Engineer: The target is a bacterial TfoX N-terminal domain-containing protein, with this sequence: MAYDKEIEARIKKVISPWKDRDEKKMFGGVCHLLNGKMFCGIYKNLLILRLGEEHSKDALKLPFVRPFDITGKPMKGWVMVGKEGFKGDHALRAWLNQARKYVRTL

The starting design is an 83-residue minibinder: SIEELAKASLEEQRKEWRFYLFAFVMAAIERKPYEGERREAMSIGFEIERLAAEENPDEEKLKRLFERLMKILVKVFKELLEQ

Folding the sequences together gives this model.
Amino acid sequence: MAYDKEIEARIKKVISPWKDRDEKKMFGGVCHLLNGKMFCGIYKNLLILRLGEEHSKDALKLPFVRPFDITGKPMKGWVMVGKEGFKGDHALRAWLNQARKYVRTL
Amino acid sequence: SIEELAKASLEEQRKEWRFYLFAFVMAAIERKPYEGERREAMSIGFEIERLAAEENPDEEKLKRLFERLMKILVKVFKELLEQ
Repeated sequence: MAYDKEIEARIKKVISPWKDRDEKKMFGGVCHLLNGKMFCGIYKNLLILRLGEEHSKDALKLPFVRPFDITGKPMKGWVMVGKEGFKGDHALRAWLNQARKYVRTL
Repeated sequence: SIEELAKASLEEQRKEWRFYLFAFVMAAIERKPYEGERREAMSIGFEIERLAAEENPDEEKLKRLFERLMKILVKVFKELLEQ
């Protein structure tokens, strides 16, 4: 099953003016990179974000935000946000800008 | 978890594997020491997709491909978590 095309269109609307970005589509998901650094992924209706440890702790206090823990333990600095956590365009823009800010420090 | 999927039946692996491989590639994409493993896992993933699209896929070959894939993913995710 492919990623949700409406969600991807919303993401691309926010990030289209960003420089040095790339995208990779594979295995049913889309990964977005900034200067070679992954900051955002979409799989079905799940938004995967790289926020860094400090901001991930704050994000995890919110409903619809879960640890990225597919290995059996949370990956530090990464979160998954369910559709309710970015249903408004303002929220989606805020998530993407926060991820952008973090990966620029790398 | 990937460890649970690695022990699961072929039927369960065929349902869930794409999410785990996508997540693995995404997590490993900038990790140069794991570039070889990432490329191998991606190659196996493309082979599984090709074989699964066949009318009568070779089930034994699929099983072997999933075994190889799960070994890579379990090993590398374990090492990534230790960093």

How does it sit?

Analyst: Every structure here, and every gain, loss or tie, is a computed estimate rather than a measurement. The binder's helix 2 lies across the target's strands, with F22 against target G29, V30, C31 and Y43, and binder M26 among target C31, M38, I48 and W78. Just past that helix, E30 forms salt bridges with target K37 and R50. Helices 2 and 3 surround F27 on one target loop, while helices 1, 2 and 4 meet I70 and T71 on another.

Engineer: What does E30→D/L81→N do?

Analyst: It is superior by the score and becomes the working design. The shorter D30 gives up the salt bridge to target K37, keeps the one to R50, and hydrogen-bonds to the M38 backbone. On helix 4, N81 still rests on target T71 but adds a hydrogen bond that leucine's side chain cannot make. Either new bond could contribute.

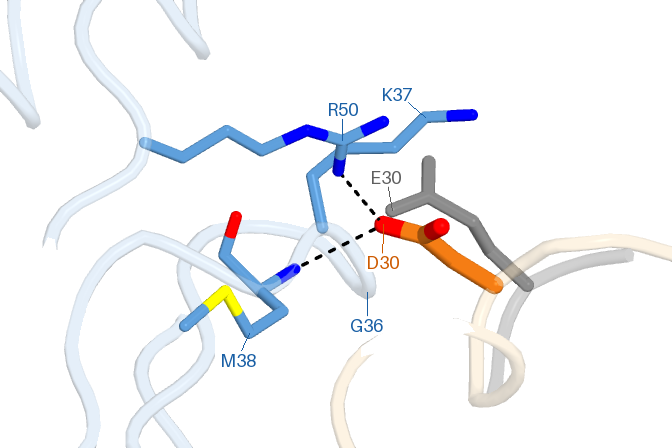
E30→D near target K37, M38 and R50, with the old side chain gray, the new one orange and target residues blue. Dashes in these pictures mark polar contacts in a single prediction; some don't hold up in repeat predictions, and the text doesn't count them.

Engineer: And R18→E/F77→Y on that design?

Analyst: It comes out behind in the prediction. E18 on helix 2 keeps target F27 and adds Y43, while Y77 on helix 4 still meets target I70 and T71. Backbone hydrogen bonds from binder I2 to target I70 and binder F19 to target Y43 disappear, which may explain the decline.

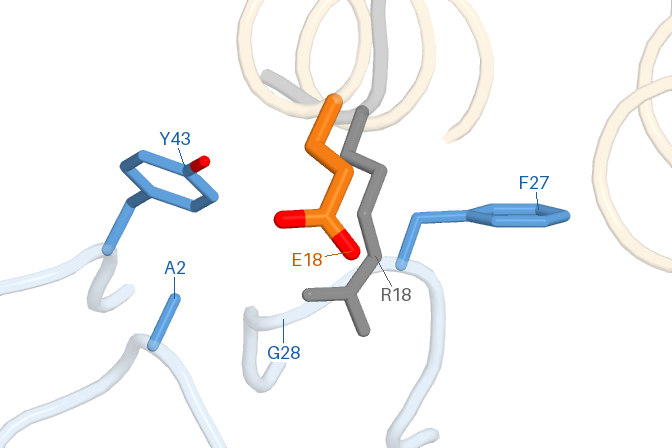
R18→E beside target F27, G28 and Y43.

Engineer: How does F22→Y/D30→V fare?

Analyst: It is predicted to be deleterious. Tyrosine's hydroxyl can donate a hydrogen bond, and Y22 does bond to the target's V30 backbone. Valine at binder position 30, however, loses the salt bridge to target R50 and the bond to M38. Those losses plausibly outweigh the gain.

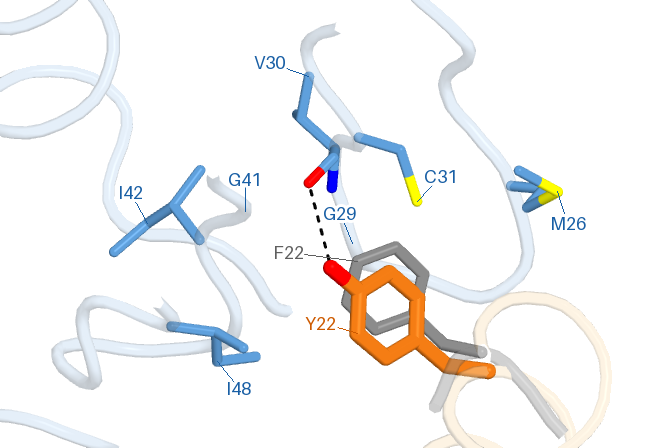
F22→Y among target G29, V30, C31 and I48.

Engineer: What about F22→P/D30→S?

Analyst: It falls far behind in the prediction, and the pose is too uncertain to read contacts from. Proline removes the aromatic ring and may distort helix 2, while serine removes the loop's negative charge, but both explanations are inferences from chemistry.

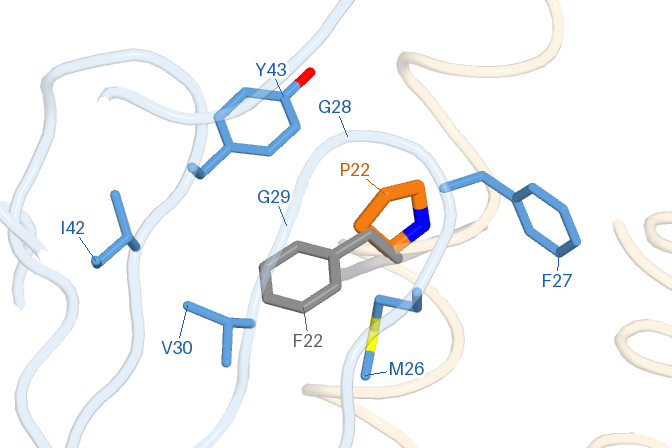
F22→P near target G29, V30 and Y43.

Engineer: What happens with M42→H/F46→R?

Analyst: The pair is predicted to be neutral, so the working design stays. On helix 3, H42 keeps target F27 and adds target M26, whereas R46 only grazes the F27 ring that phenylalanine rested against. This edge may tolerate polar residues, or the changes may cancel.

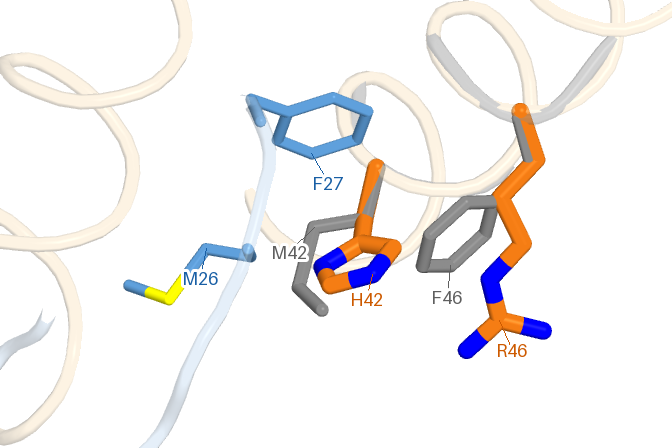
M42→H/F46→R beside target M26 and F27.

Engineer: And I2→F/E49→G?

Analyst: That is inferior by the score. F2 on helix 1 retains its backbone bond to target I70 and touches both I70 and T71. G49 has no side chain to reach target F27, and glycine may also loosen helix 3.

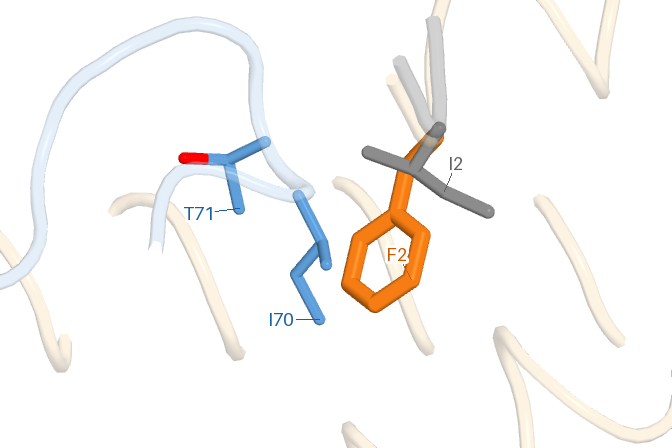
I2→F next to target I70 and T71.

Engineer: Where does M26→Y/F46→E land?

Analyst: Far behind in the prediction. Binder M26 touches target C31, M38, I48, F68 and W78, but tyrosine keeps only C31. A rigid ring may suit this hydrophobic pocket less well than flexible methionine. E46 also largely loses target F27, so the cost could be shared.

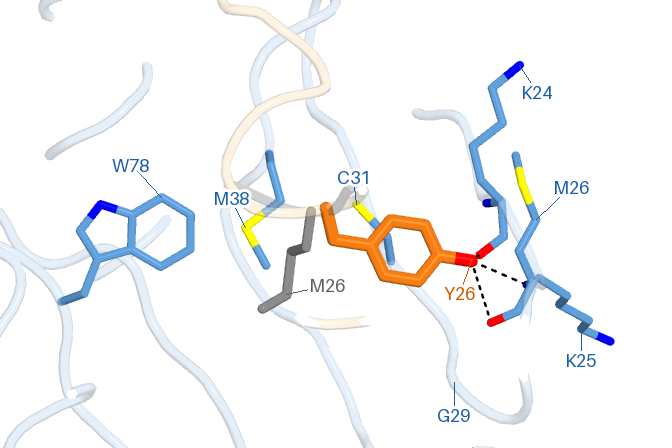
M26→Y near target C31, M38 and W78.

Engineer: What does Y20→W/N81→D give?

Analyst: It is predicted to be strongly deleterious. W20 on helix 2 still meets target I70, and D81 still hydrogen-bonds to target T71. Only binder F19's contact with target I70 goes, so the contacts do not explain a drop this large.

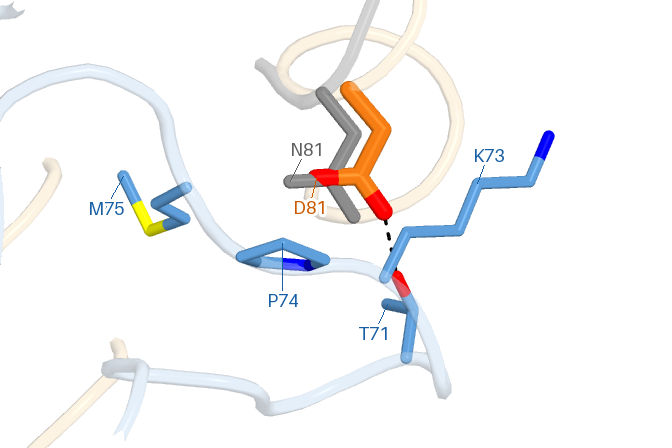
N81→D beside target T71 and K73.

Engineer: How about S1→A/A27→G?

Analyst: It is markedly inferior by the score. The binder's first residue only brushes the target either way. Glycine removes the methyl group resting on target M75 and may weaken the end of helix 2; nearby, binder I29 loses target C31 and D30 loses its packing on target K37. That makes glycine the likelier cause, though it is not isolated.

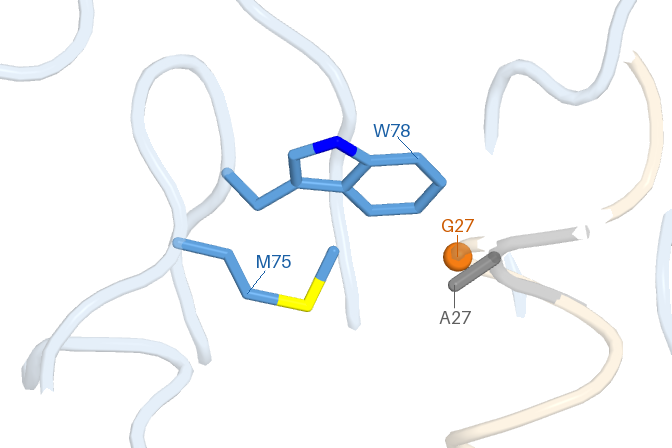
A27→G near target M75 and W78.

Engineer: And I2→T/F19→L?

Analyst: This variant comes out behind. L19 on helix 2 preserves phenylalanine's contacts with target Y43 and I70. T2 exchanges the backbone bond to target I70 and packing on T71 for a bond to the T71 backbone. Binder F77 also loses target I70, so a looser hold on that loop is one possible reason.

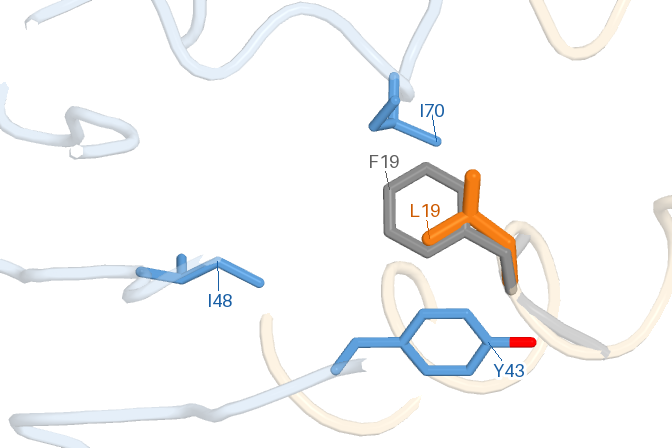
F19→L among target Y43, I48 and I70.

Engineer: What is the result of I2→K/F22→D?

Analyst: It is far inferior by the score. K2 makes no lasting contact. D22 hydrogen-bonds to the backbone of target F27, G28 and G29, but no longer packs against target V30, and binder M26 loses target W78. The new bonds may not repay the cost of burying a charge where an aromatic ring sat.

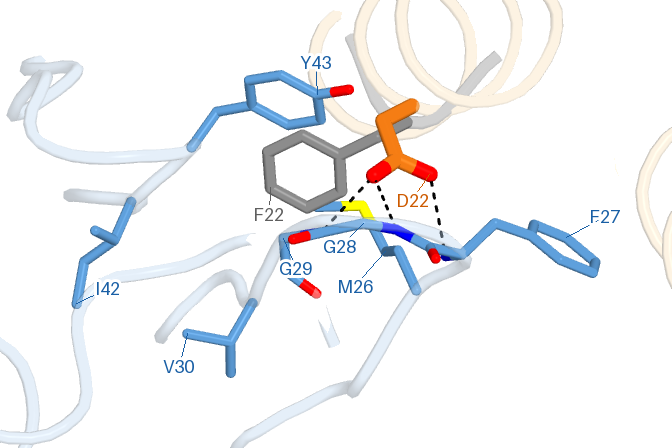
F22→D beside target F27, G28, G29 and Y43.

Engineer: What about Y20→L/M26→Y?

Analyst: The pair is predicted to be strongly deleterious. L20 keeps target I70, and this time Y26 retains all of methionine's partners and adds target G41. Yet binder I29 loses target K24 and C31. Both Y26 variants fare badly, suggesting that the ring either misses the pocket or enters at its neighbors' expense, though it never appears alone.

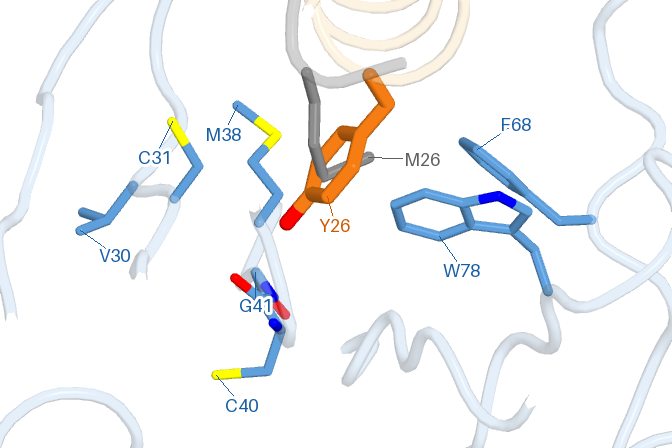
M26→Y among target C31, M38, G41, F68 and W78.

Engineer: How does S1→A/D30→N do?

Analyst: It comes out behind in the prediction. A1 remains peripheral. Asparagine resembles aspartate in size but lacks its charge, and N30 bonds to the target's G36 backbone instead of engaging K37, M38 and R50. Together with the valine and serine variants, this suggests that the negative charge matters.

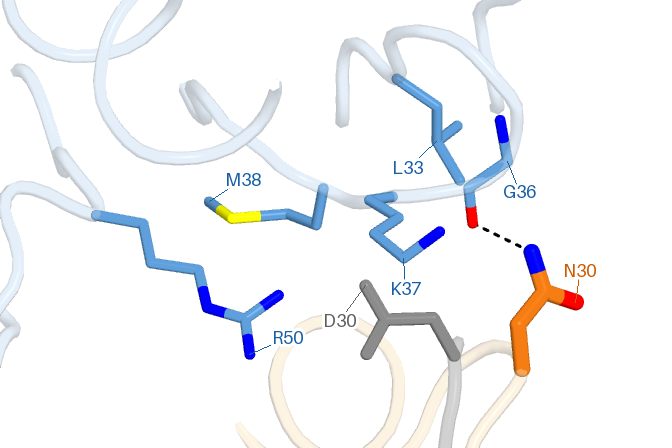
D30→N near target G36, K37, M38 and R50.

Engineer: And V25→F/R31→W?

Analyst: It is much inferior by the score. F25 on helix 2 touches target M26, just as valine does. In the loop, W31 removes a positive charge near target R50 but finds no stable partner. Binder I29 loses target C31 and M42 loses target F27, perhaps because the added bulk disturbs the fit.

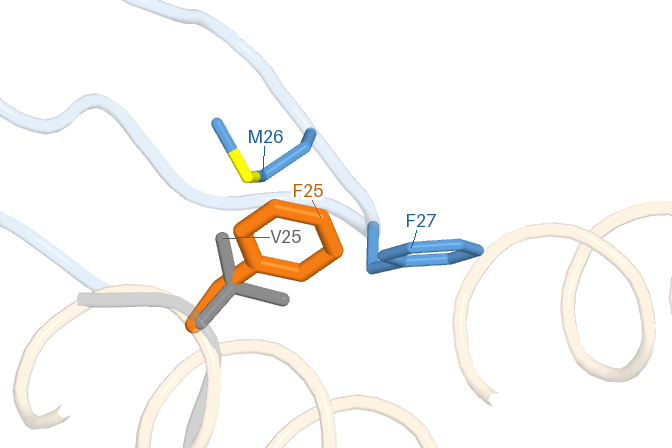
V25→F beside target M26 and F27.

Engineer: What does S1→A/G45→A do?

Analyst: It is predicted to be deleterious. A1 again only skims the target. The new methyl at position 45 of helix 3 reaches target F27, but binder F46 and E49 both lose that ring, so glycine may leave it useful room. A1 occurs in three losing variants, however, and cannot be cleared.

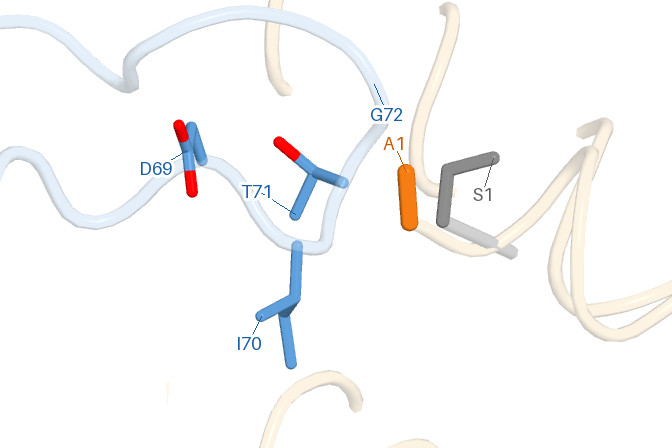
S1→A near target D69, I70, T71 and G72.

Engineer: How does W17→F/N81→E compare?

Analyst: It is level by the score and is not carried forward. The smaller F17 on helix 2 loses target F27. E81 keeps a hydrogen bond to target T71, adds another to its backbone and reaches target K73. The loss and gain may offset each other.

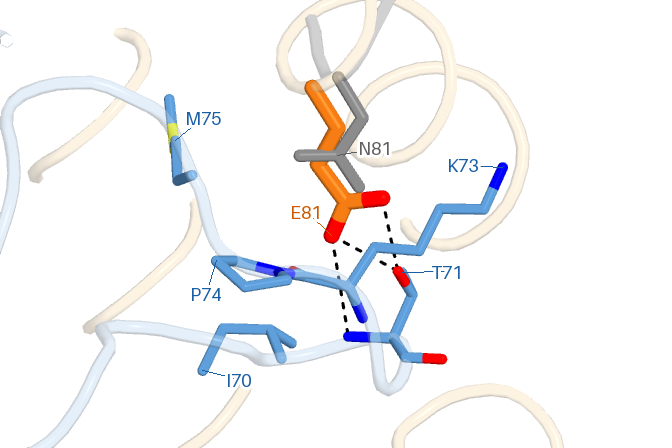
N81→E beside target T71 and K73.

Engineer: What about F19→L/A27→L?

Analyst: It comes out ahead in the prediction and becomes the working design. L19 again keeps target Y43 and I70. Where alanine touches only target M75, L27 also reaches F68 and W78, although binder I2 loses its contacts. Fuller coverage of that hydrophobic patch is the likely reason, since L19 also appears in a losing variant, but neither edit is tested alone.

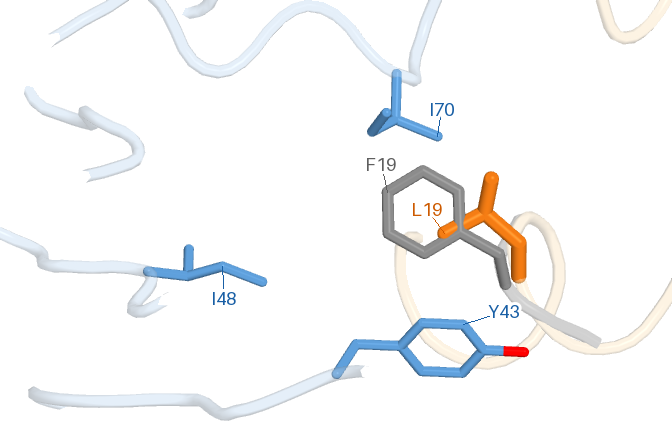
F19→L next to target Y43, I48 and I70.

Engineer: On that design, what does V25→E/M42→L do?

Analyst: It is inferior by the score. L42 keeps methionine's contact with target F27. E25 loses valine's contact with that ring and puts a charge beside target M26, probably a poor match for such a nonpolar surface.

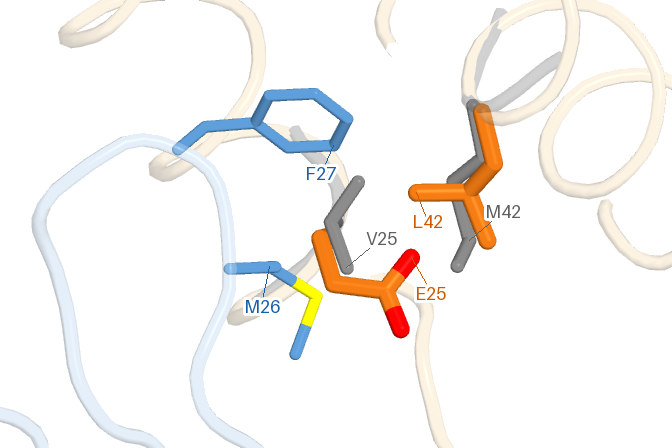
V25→E/M42→L beside target M26 and F27.

Engineer: And V25→W/L27→W?

Analyst: It comes out far behind. W25 gains target K24 and C31 but loses F27, while W27 keeps target M75 and loses F68 and W78. Two large rings may simply be too much for this face of helix 2.

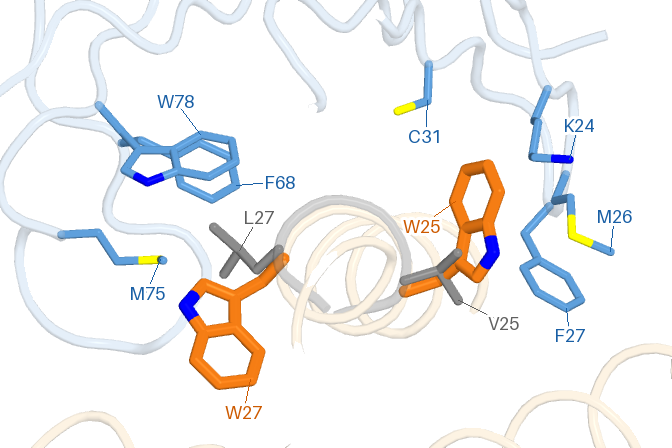
V25→W/L27→W among target M26, F27, F68, M75 and W78.

Engineer: Which design is best overall?

Analyst: The one carrying F19→L/A27→L/E30→D/L81→N. It is far superior to the start by the score, and its interface is predicted with confidence. Its sequence is: SIEELAKASLEEQRKEWRLYLFAFVMLAIDRKPYEGERREAMSIGFEIERLAAEENPDEEKLKRLFERLMKILVKVFKELNEQ

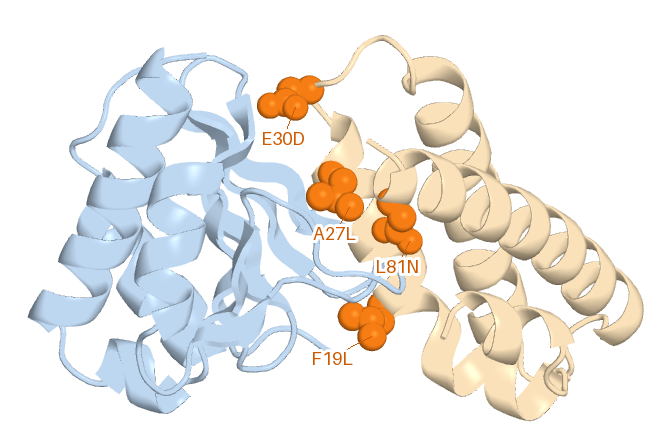
The final complex, with the target pale blue, the binder pale orange and side chains that differ from the start as orange spheres.

Engineer: So what does this target want from a binder?

Analyst: With the caveat that every edit comes paired, the predictions favor a closely fitted hydrophobic helix 2. That means phenylalanine at 22 against target G29, V30, C31 and Y43, flexible methionine at 26 in the pocket around target M38, I48 and W78, and leucine at 27 over target F68, M75 and W78. Compact valine suits position 25, leucine serves at 19 beside target Y43 and I70, and Y20 is best kept.

Around that core, they favor aspartate at 30, facing target R50 and the M38 backbone, and a hydrogen-bonding side chain at 81 for target T71. Asparagine serves there and glutamate appears tolerated, but the aspartate variant fares badly. Target F27 is best left enclosed by helices 2 and 3, with room at binder position 45.

They disfavor proline or aspartate at 22, large rings at 25, 26 or 27, a charge at 25, glycine at 27 or 49, and an uncharged residue at 30. Added contacts appear most useful when the neighboring packing survives.